# Mutational analysis of a nanobody designed against an ArsR family regulator

The target was an ArsR family transcriptional regulator from Actinomycetes.

Target sequence: MVDVFRALDDETRRLILDGLAERDGQTLFEICTMLTTRHGVGSSRQAISQHLAVLEDAGLVASERRGRTKVHHFNREPLAAIARRWPLTEEKPP

Starting nanobody (VHH) binder, numbered sequentially along the chain: QVQLVESGGGLVQAEGSLRLSCLVSGDTDFPNYMGWYRQAPGKQREFVARIFNSGITNYADSVRGRFTISKDNSKKTLYLQMGSLQPEDTAVYYCRLNTLYSYWGQGTQVTVSS

In silico complex, binder last:
Amino acid sequence: MVDVFRALDDETRRLILDGLAERDGQTLFEICTMLTTRHGVGSSRQAISQHLAVLEDAGLVASERRGRTKVHHFNREPLAAIARRWPLTEEKPP
Amino acid sequence: QVQLVESGGGLVQAEGSLRLSCLVSGDTDFPNYMGWYRQAPGKQREFVARIFNSGITNYADSVRGRFTISKDNSKKTLYLQMGSLQPEDTAVYYCRLNTLYSYWGQGTQVTVSS
């Protein structure tokens, strides 16, 4: 089981999230194509599928079936949790 | 502190049904999804089902169509309705609360006899 911090500690996984932030709901094929054409990442389909499984177990990606295909969504809730743990504006009582 | 308490396990004959429950107590820190995992003797713990706050659900291929995950936020309870049970479904079933961290229950035994 992989937590959010370990899931984010990989450049390819961060590039996947960047791509989903730009266009949500992508298939594995679309993600692989984006990584190759935009970032020069030539990882195999199997390797990218493994990255997506890590992201999904950490809760950063939510996948769903759409007909015969599987699409992937960026789930930002874990990022909100990080911000709540270390907020940008600390509250200090007088 | 967060506590997860599973219930509903037991012995059932093949093709039978069970409904597992997981009661969440304590203050949870930013829940992301809840899920069920299982571990058969001598095997690694494996994913069964998860449900995100958005309502999106995922299932392992081995259980899709037979199991249904759901939750009742007012009762702070996660459910797994298990139908068409087979001996291969025999395992300890664990509830998981995924936040920034993962919280696990102690597990409930499900045994499916042929």
């Amino acid at each position: 089981m992989v937590d959010v911090f370990r899931a984010l500690d990989d450049e390819t996984r961060r590039l996947i999230l960047d791509g989903l932030a730009e266009r949500d709901g992508q298939t594995l094929f679309e993600i692989c194509t984006m990584l190759t054409t935009r970032h020069g990442v030539g990882s195999s389909r199997q390797a990218i599928s493994q990255h997506l499984a890590v992201l999904e177990d950490a809760g950063l990606v939510a996948s769903e079936r759409r007909g015969r295909t599987k699409v992937h969504h960026f789930n930002r809730e874990p990022l909100a949790a990080i911000a709540r743990r270390w907020p940008l504006t600390e509250e200090k009582p007088p | 502190q967060v506590q997860l308490v599973e219930s509903g396990g037991g012995l059932v004959q093949a093709e039978g049904s069970l409904r597992l429950s997981c009661l969440v107590s304590g203050d949870t820190d930013f829940p992301n999804y809840m899920g069920w995992y299982r571990q058969a003797p001598g095997k690694q713990r494996e994913f069964v089902a998860r449900i995100f706050n958005s309502g999106i659900t995922n299932y392992a291929d081995s259980v899709r169509g037979r199991f249904t995950i759901s939750k009742d936020n007012s009762k702070k309870t996660l459910y797994l309705q298990m139908g068409s049970l087979q001996p291969e479904d025999t395992a300890v079933y664990y509830c998981r609360l995924n936040t920034l961290y993962s919280y696990w229950g102690q597990g409930t035994q499900v045994t499916v006899s042929s």

All structures and binding outcomes described here were predicted by computation, and none was measured.

## 1. N98D

The mutation N98D, in the binder's CDR3, was predicted to bind far worse than the starting design, which remained the baseline. N98 had lain at the edge of contact with target D57, A58 and G59, and the mutant could not be placed reliably on the target. Aspartate is nearly the same size as asparagine, so a likely cause was the negative charge introduced beside target D57.

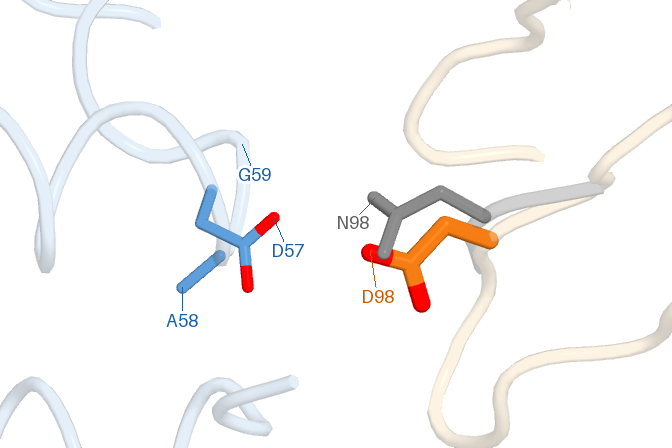
N98D near target D57, A58 and G59, with the old side chain in gray, the new one in orange and target residues in blue. Throughout, dashed lines are the polar contacts of just the one model drawn; some don't hold up in repeat predictions, and the text doesn't count them.

## 2. I56S

I56S, in CDR2, was strongly disfavored by the calculation and was discarded. Binder I56 had rested against A62 on a target strand, whereas the serine variant yielded no dependable binding geometry. Serine is small and polar, and it probably could not replace the nonpolar surface that isoleucine presented to this strand.

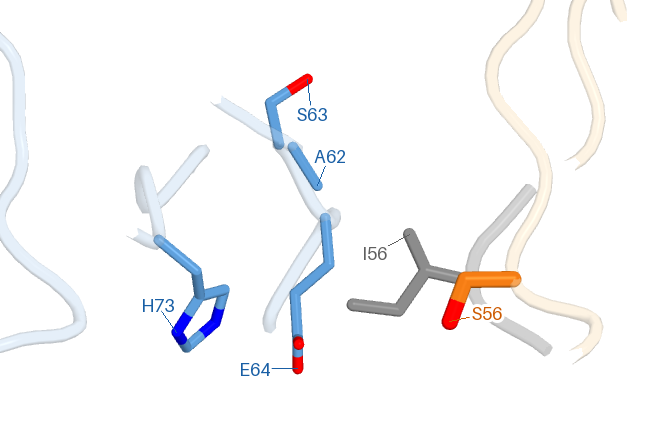
I56S beside target A62, S63, E64 and H73.

## 3. T57Y

T57Y, also in CDR2, outperformed the baseline in silico and was carried forward. The threonine had only grazed target S63, and the tyrosine grazed both S63 and E64. Elsewhere, binder N32 gained contact with target E77, and binder N58 gained a hydrogen bond to target E56. The tyrosine's own contacts hardly explained the improvement, which may have come from a small adjustment in how the loops sat.

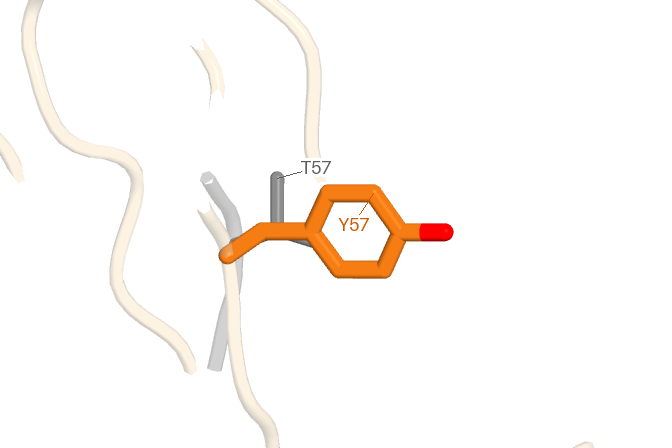
T57Y, with no target residue near enough to be drawn.

## 4. N58E

With N58E in CDR2, the design became a much poorer predicted binder, and the asparagine was retained. Binder N58 had hydrogen-bonded to target E56 and S63, including the S63 backbone. The glutamate gave up these bonds and formed a salt bridge with target K70, but it also brought a negative charge close to target E56.

Binder R50 lost its packing and salt bridge with that same E56, and binder Y33 lost its packing against target D57. The new ion pair apparently could not compensate for disrupting the polar network around these acidic residues.

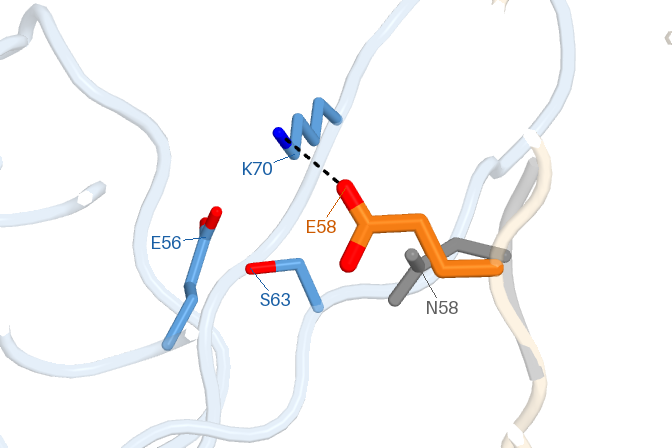
N58E among target E56, S63 and K70.

## 5. Y33A

The CDR1 mutation Y33A underperformed by a wide margin in silico and was not kept. Binder Y33 had hydrogen-bonded to the backbone of target D57 and lain against D57 and G59, while alanine made no persistent contact. New hydrogen bonds, from binder N53 to target E77 and from binder N98 to the D57 backbone, did not rescue the design. Tyrosine probably suited this spot because it offers both a flat ring for packing and a hydroxyl for hydrogen bonding.

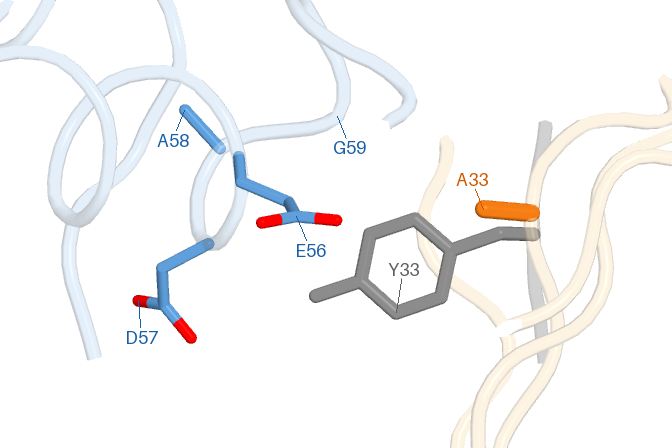
Y33A facing target E56, D57, A58 and G59.

## 6. R96K+T99V

The CDR3 pair R96K+T99V was predicted to bind about as well as the baseline, which was left unchanged. Like the arginine before it, binder K96 formed a salt bridge with target D57 and a hydrogen bond to its backbone. Neither threonine nor valine at binder position 99 engaged the target consistently. The result suggested that either long, positively charged side chain could serve as the partner of target D57.

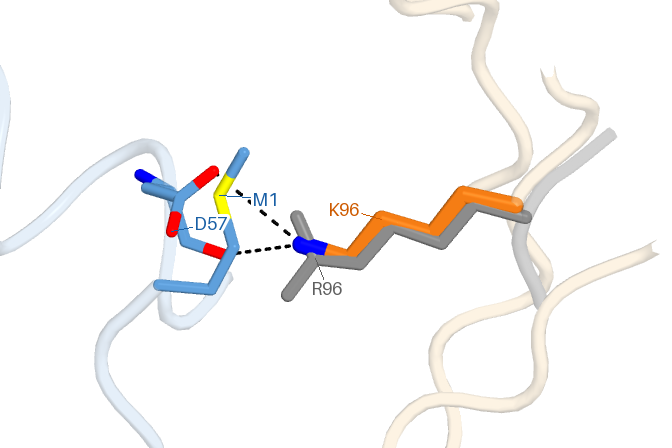
R96K with target M1 and D57.

## 7. N32F+Y57H

N32F+Y57H, spanning CDR1 and CDR2, was favored by the calculation and became the new baseline. Binder N32 had hydrogen-bonded to target N75 and the G59 backbone while touching E77 and P78. Phenylalanine traded those bonds for broad packing against target V4, G59, E77, P78 and A81, a largely nonpolar patch well suited to an aromatic ring. Binder H57 remained peripheral, just brushing target S63.

In addition, binder N53 gained a hydrogen bond to target E77, and binder L100 reached target V4. The contacts pointed to F32 as the likelier contributor, but neither mutation was tested alone.

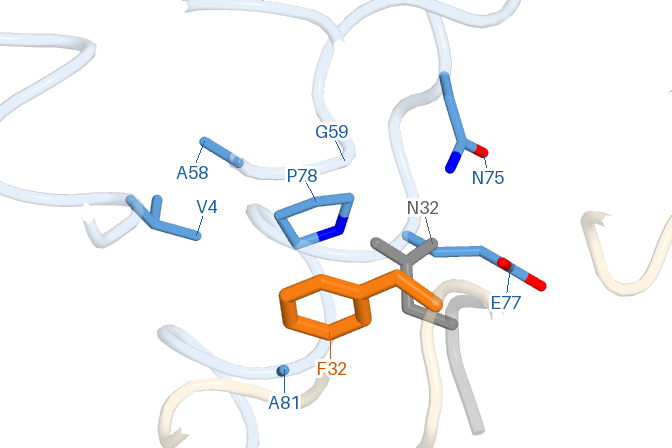
N32F against target V4, G59, N75, E77, P78 and A81.

## 8. Y33N+H57T

Y33N+H57T gave a far poorer predicted binder, and both mutations were dropped. Asparagine at binder position 33 lost the tyrosine's packing and its bond to the target D57 backbone, leaving only glancing contacts with target G59, N75, E77 and P78. The neighboring binder F32 also came away from target G59, E77 and P78. At binder position 57, threonine skimmed target S63 just as histidine had.

The two effects were not separated, but the resemblance to step 5 implicated the loss of Y33, which may also have helped hold F32 in place.

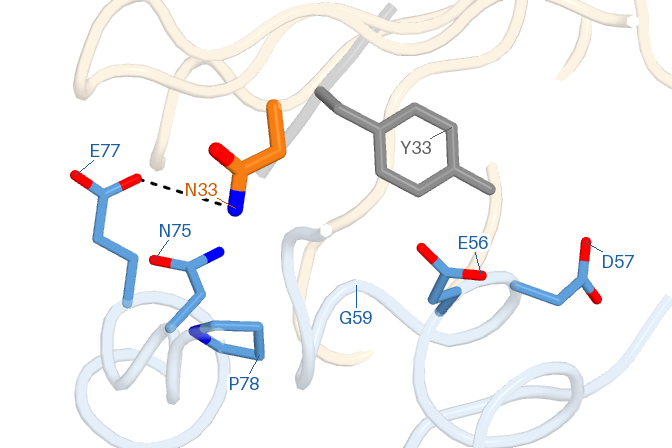
Y33N near target D57, G59, N75, E77 and P78.

## 9. N98W

N98W in CDR3 was predicted to bind much worse and was set aside. Where asparagine had made only marginal contacts, tryptophan formed a hydrogen bond to the backbone of target D57, and binder S102 newly touched target M1. However, binder F32 lost target G59, and binder L100 lost target V4 and F5. The bulky indole probably displaced neighboring packing that was worth more than the added bond.

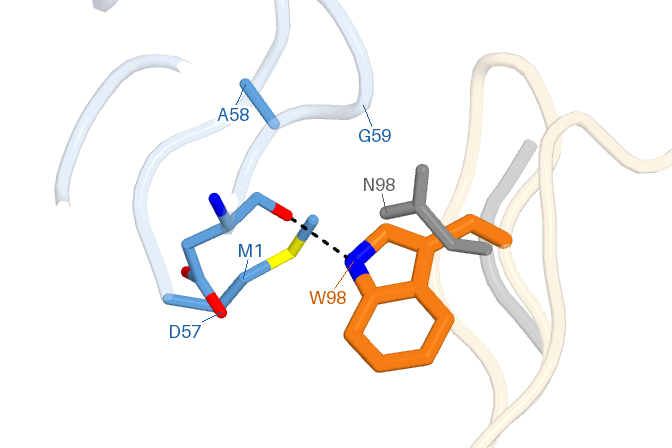
N98W beside target M1, D57, A58 and G59.

## 10. N98V

At the same position, N98V produced a better predicted binder and was adopted as the baseline. Valine lightly touched target D57 and A58, much as asparagine had, though it no longer reached G59. Binder L100 lost contact with target V4, so the contacts alone did not account for the gain. One possibility was that a compact nonpolar residue fitted this space without the charge of aspartate, the bulk of tryptophan or the unpaired amide of asparagine.

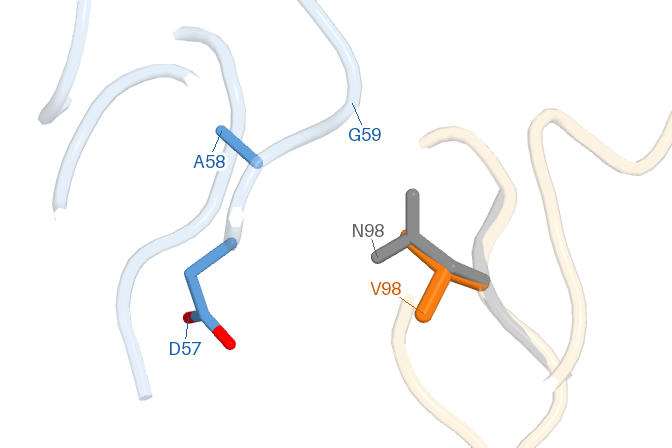
N98V next to target D57, A58 and G59.

## 11. I56H

The calculation disfavored I56H in CDR2, so isoleucine stayed. In the baseline, binder I56 lay across target A62, E64 and H73. Histidine preserved these contacts and added a hydrogen bond to E64, while binder R50 gained a salt bridge with target D57. The added interactions did not explain a poorer outcome. Taken with I56S, the result suggested that this strand surface preferred an aliphatic side chain to a polar one.

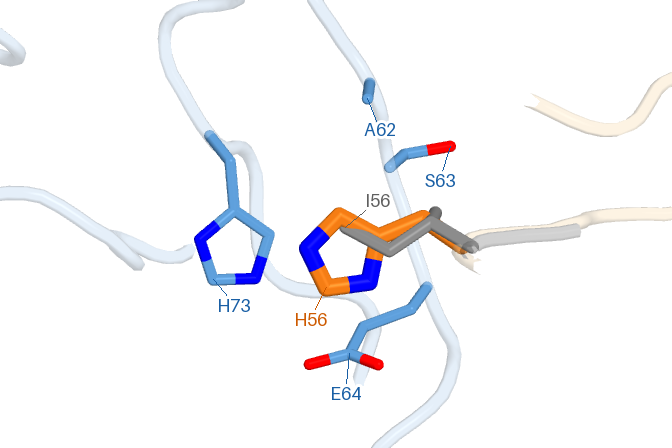
I56H over target A62, S63, E64 and H73.

## 12. L100I+Y101I

L100I+Y101I, in CDR3, performed on a par with the baseline in silico and was not carried forward. Binder I100 sat against target F5 and A81 as leucine had, consistent with a hydrophobic site that accepted either isomer. Binder Y101 had been only loosely in touch with target R85, and isoleucine lost that contact at no evident cost.

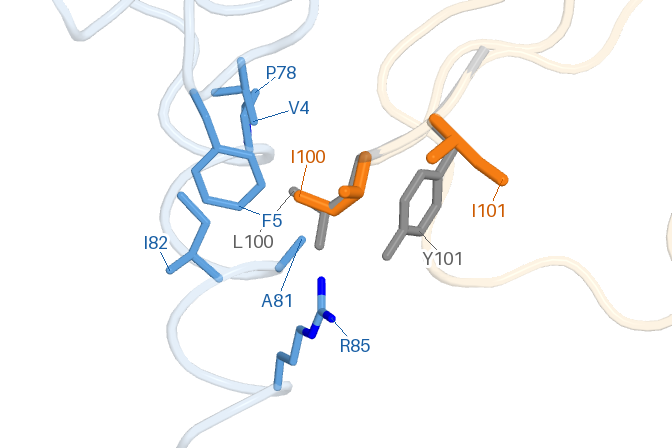
L100I+Y101I near target V4, F5, A81, I82 and R85.

## 13. F30D+F32W

The CDR1 combination F30D+F32W was predicted to bind worse, and the baseline stood. Binder F30 had made slight contact with target R84, but aspartate formed no lasting interaction despite its complementary charge. Binder W32 still covered target E77, P78 and A81 but no longer met G59. Binder F52 also lost target V61, while binder D61 gained a salt bridge with target R65. The larger ring may have fitted less closely, although a cost from F30D could not be excluded.

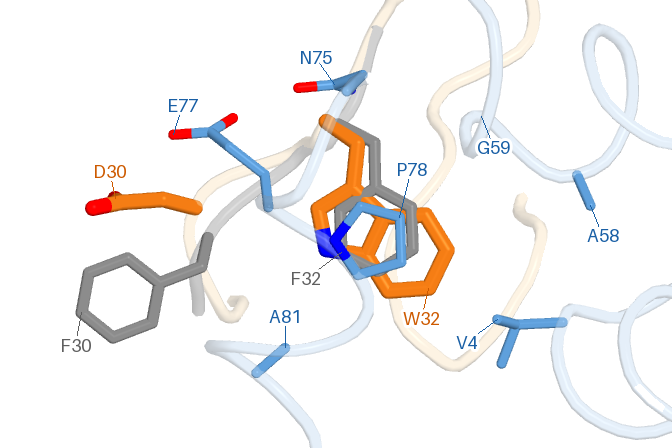
F30D+F32W with target G59, E77, P78 and A81.

## 14. P31A+R50I

P31A in CDR1, combined with R50I in CDR2, underperformed severely in silico, and neither was kept. Proline and alanine at binder position 31 both merely brushed target E77. Binder R50 had lain against target E56 and formed a salt bridge with it, whereas isoleucine had no stable partner. Binder N58 also lost its hydrogen bonds to target E56 and S63.

As in step 4, a large predicted loss accompanied the breakdown of the network around target E56. This made R50I the more probable cause, though removing the proline may also have loosened CDR1.

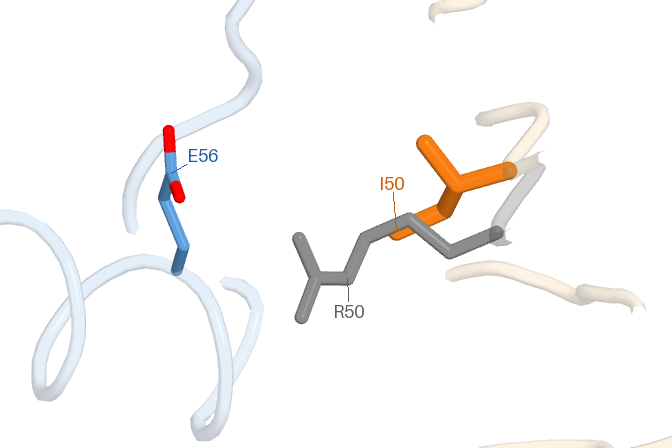
R50I opposite target E56.

## 15. Y101R

Y101R in CDR3 left predicted binding essentially unchanged and was not adopted. The tyrosine's faint contact with target R85 disappeared, and the arginine found no regular partner, while binder L100 regained target V4. Together with step 12, this suggested that binder position 101 contributed little, since aromatic, aliphatic and basic residues gave similar results.

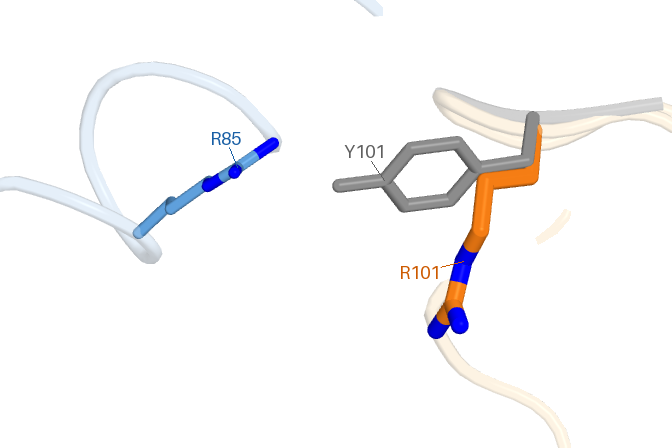
Y101R near target R85.

## 16. V98H+L100Q

The calculation heavily disfavored V98H+L100Q in CDR3, and the baseline was retained. Binder H98 replaced valine's light contacts with a hydrogen bond to the backbone of target A58. Binder Q100 formed a hydrogen bond with target R85 but gave up leucine's packing against F5 and A81. Either mutation could have been responsible, since one put a ring where tryptophan had fared poorly and the other put an amide at a hydrophobic site.

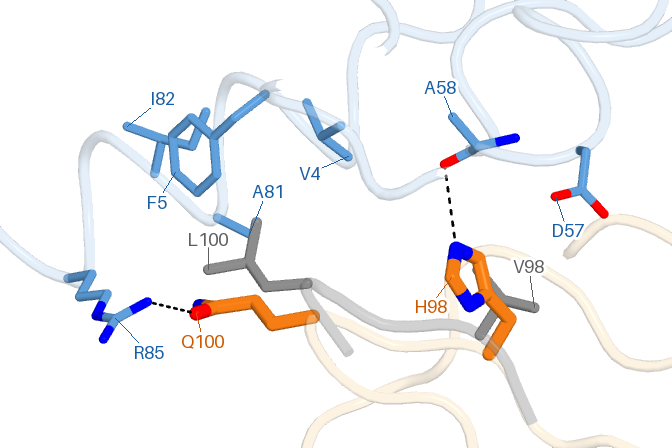
V98H+L100Q among target F5, D57, A58, A81 and R85.

## 17. V98F

V98F, in CDR3, was a far poorer predicted binder and was discarded. Phenylalanine pressed against target M1, D57 and A58, making fuller contact than valine had. The contacts therefore gave no direct reason for the decline. Because tryptophan and the histidine-containing pair had also done badly, the simplest inference was that binder position 98 lacked room to accommodate a ring comfortably.

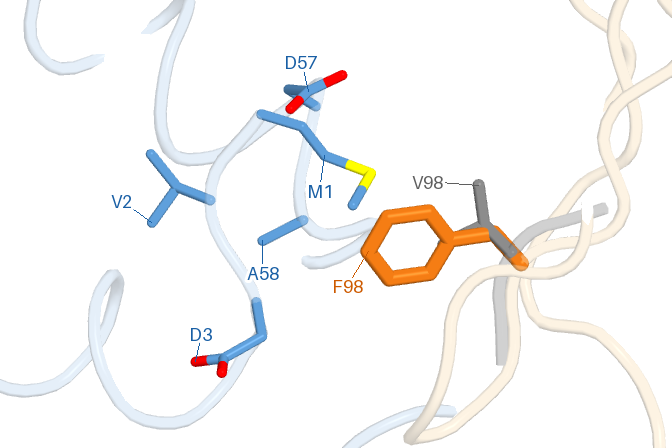
V98F against target M1, D3, D57 and A58.

## 18. F30Y+I56L

F30Y+I56L, in CDR1 and CDR2, underperformed the baseline in silico and was not retained. Binder Y30 exchanged a marginal contact with target R84 for packing against E77 and A81 and a hydrogen bond to E77. Binder L100 also gained target I82 and R85. Binder L56 kept target E64 and H73 but lost A62. Isoleucine's branching may have matched the strand better than leucine's, but the paired mutations left the cause uncertain.

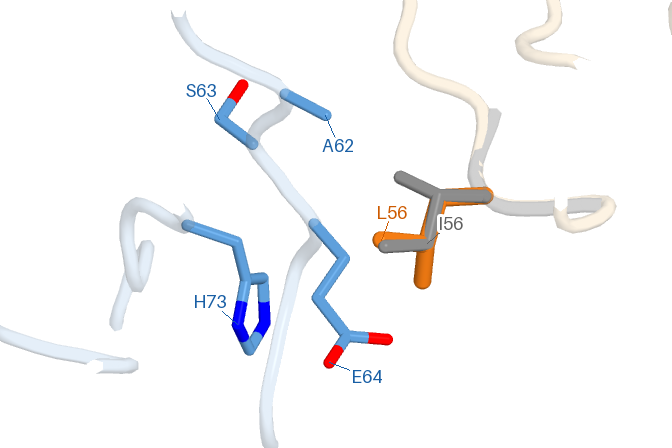
I56L beside target A62, S63, E64 and H73.

## Final design and preferences of the target

The best design was the baseline established in step 10, carrying N32F+T57H+N98V, with position 57 having changed by way of tyrosine. It was predicted to bind far better than the starting nanobody, and its interface was modelled with confidence.

Final sequence: QVQLVESGGGLVQAEGSLRLSCLVSGDTDFPFYMGWYRQAPGKQREFVARIFNSGIHNYADSVRGRFTISKDNSKKTLYLQMGSLQPEDTAVYYCRLVTLYSYWGQGTQVTVSS

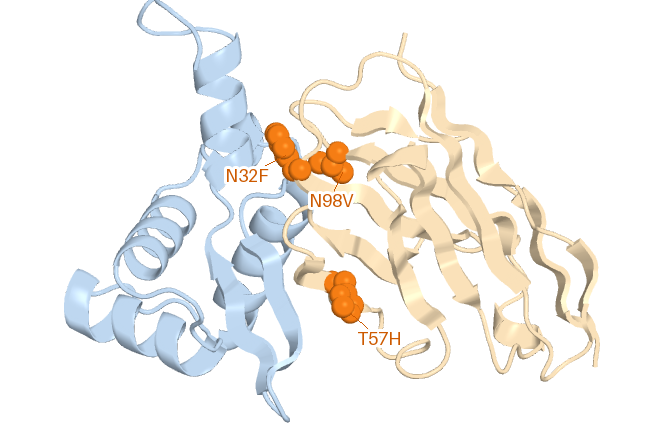
The final complex, with the target in pale blue, the binder in pale orange and the side chains that differ from the start as orange spheres.

Around the acidic target pair E56 and D57, the predictions favored positive charges and neutral hydrogen-bonding groups. Binder R50 paired with target E56, binder N58 bonded to target E56 and S63, and binder Y33 engaged target D57 and G59. Target D57 also had a basic partner at binder position 96, where arginine or lysine appeared to serve.

The surrounding surface favored nonpolar side chains of the appropriate shape: phenylalanine at binder position 32 over target G59, E77, P78 and A81, isoleucine at 56 over target A62, E64 and H73, leucine or isoleucine at 100 against target F5 and A81, and a compact valine at 98. Binder F52 and N53, and the framework residues Y37 and W104 at target M1, added contacts but were never varied. Binder positions 99 and 101 appeared tolerant.

The predictions argued against acidic residues at binder positions 58 and 98, rings at 98, polar residues at 56, and replacement of Y33 or, less certainly, R50. They also gave no support to adding a hydrogen bond or salt bridge at the expense of established packing or of the network around target E56.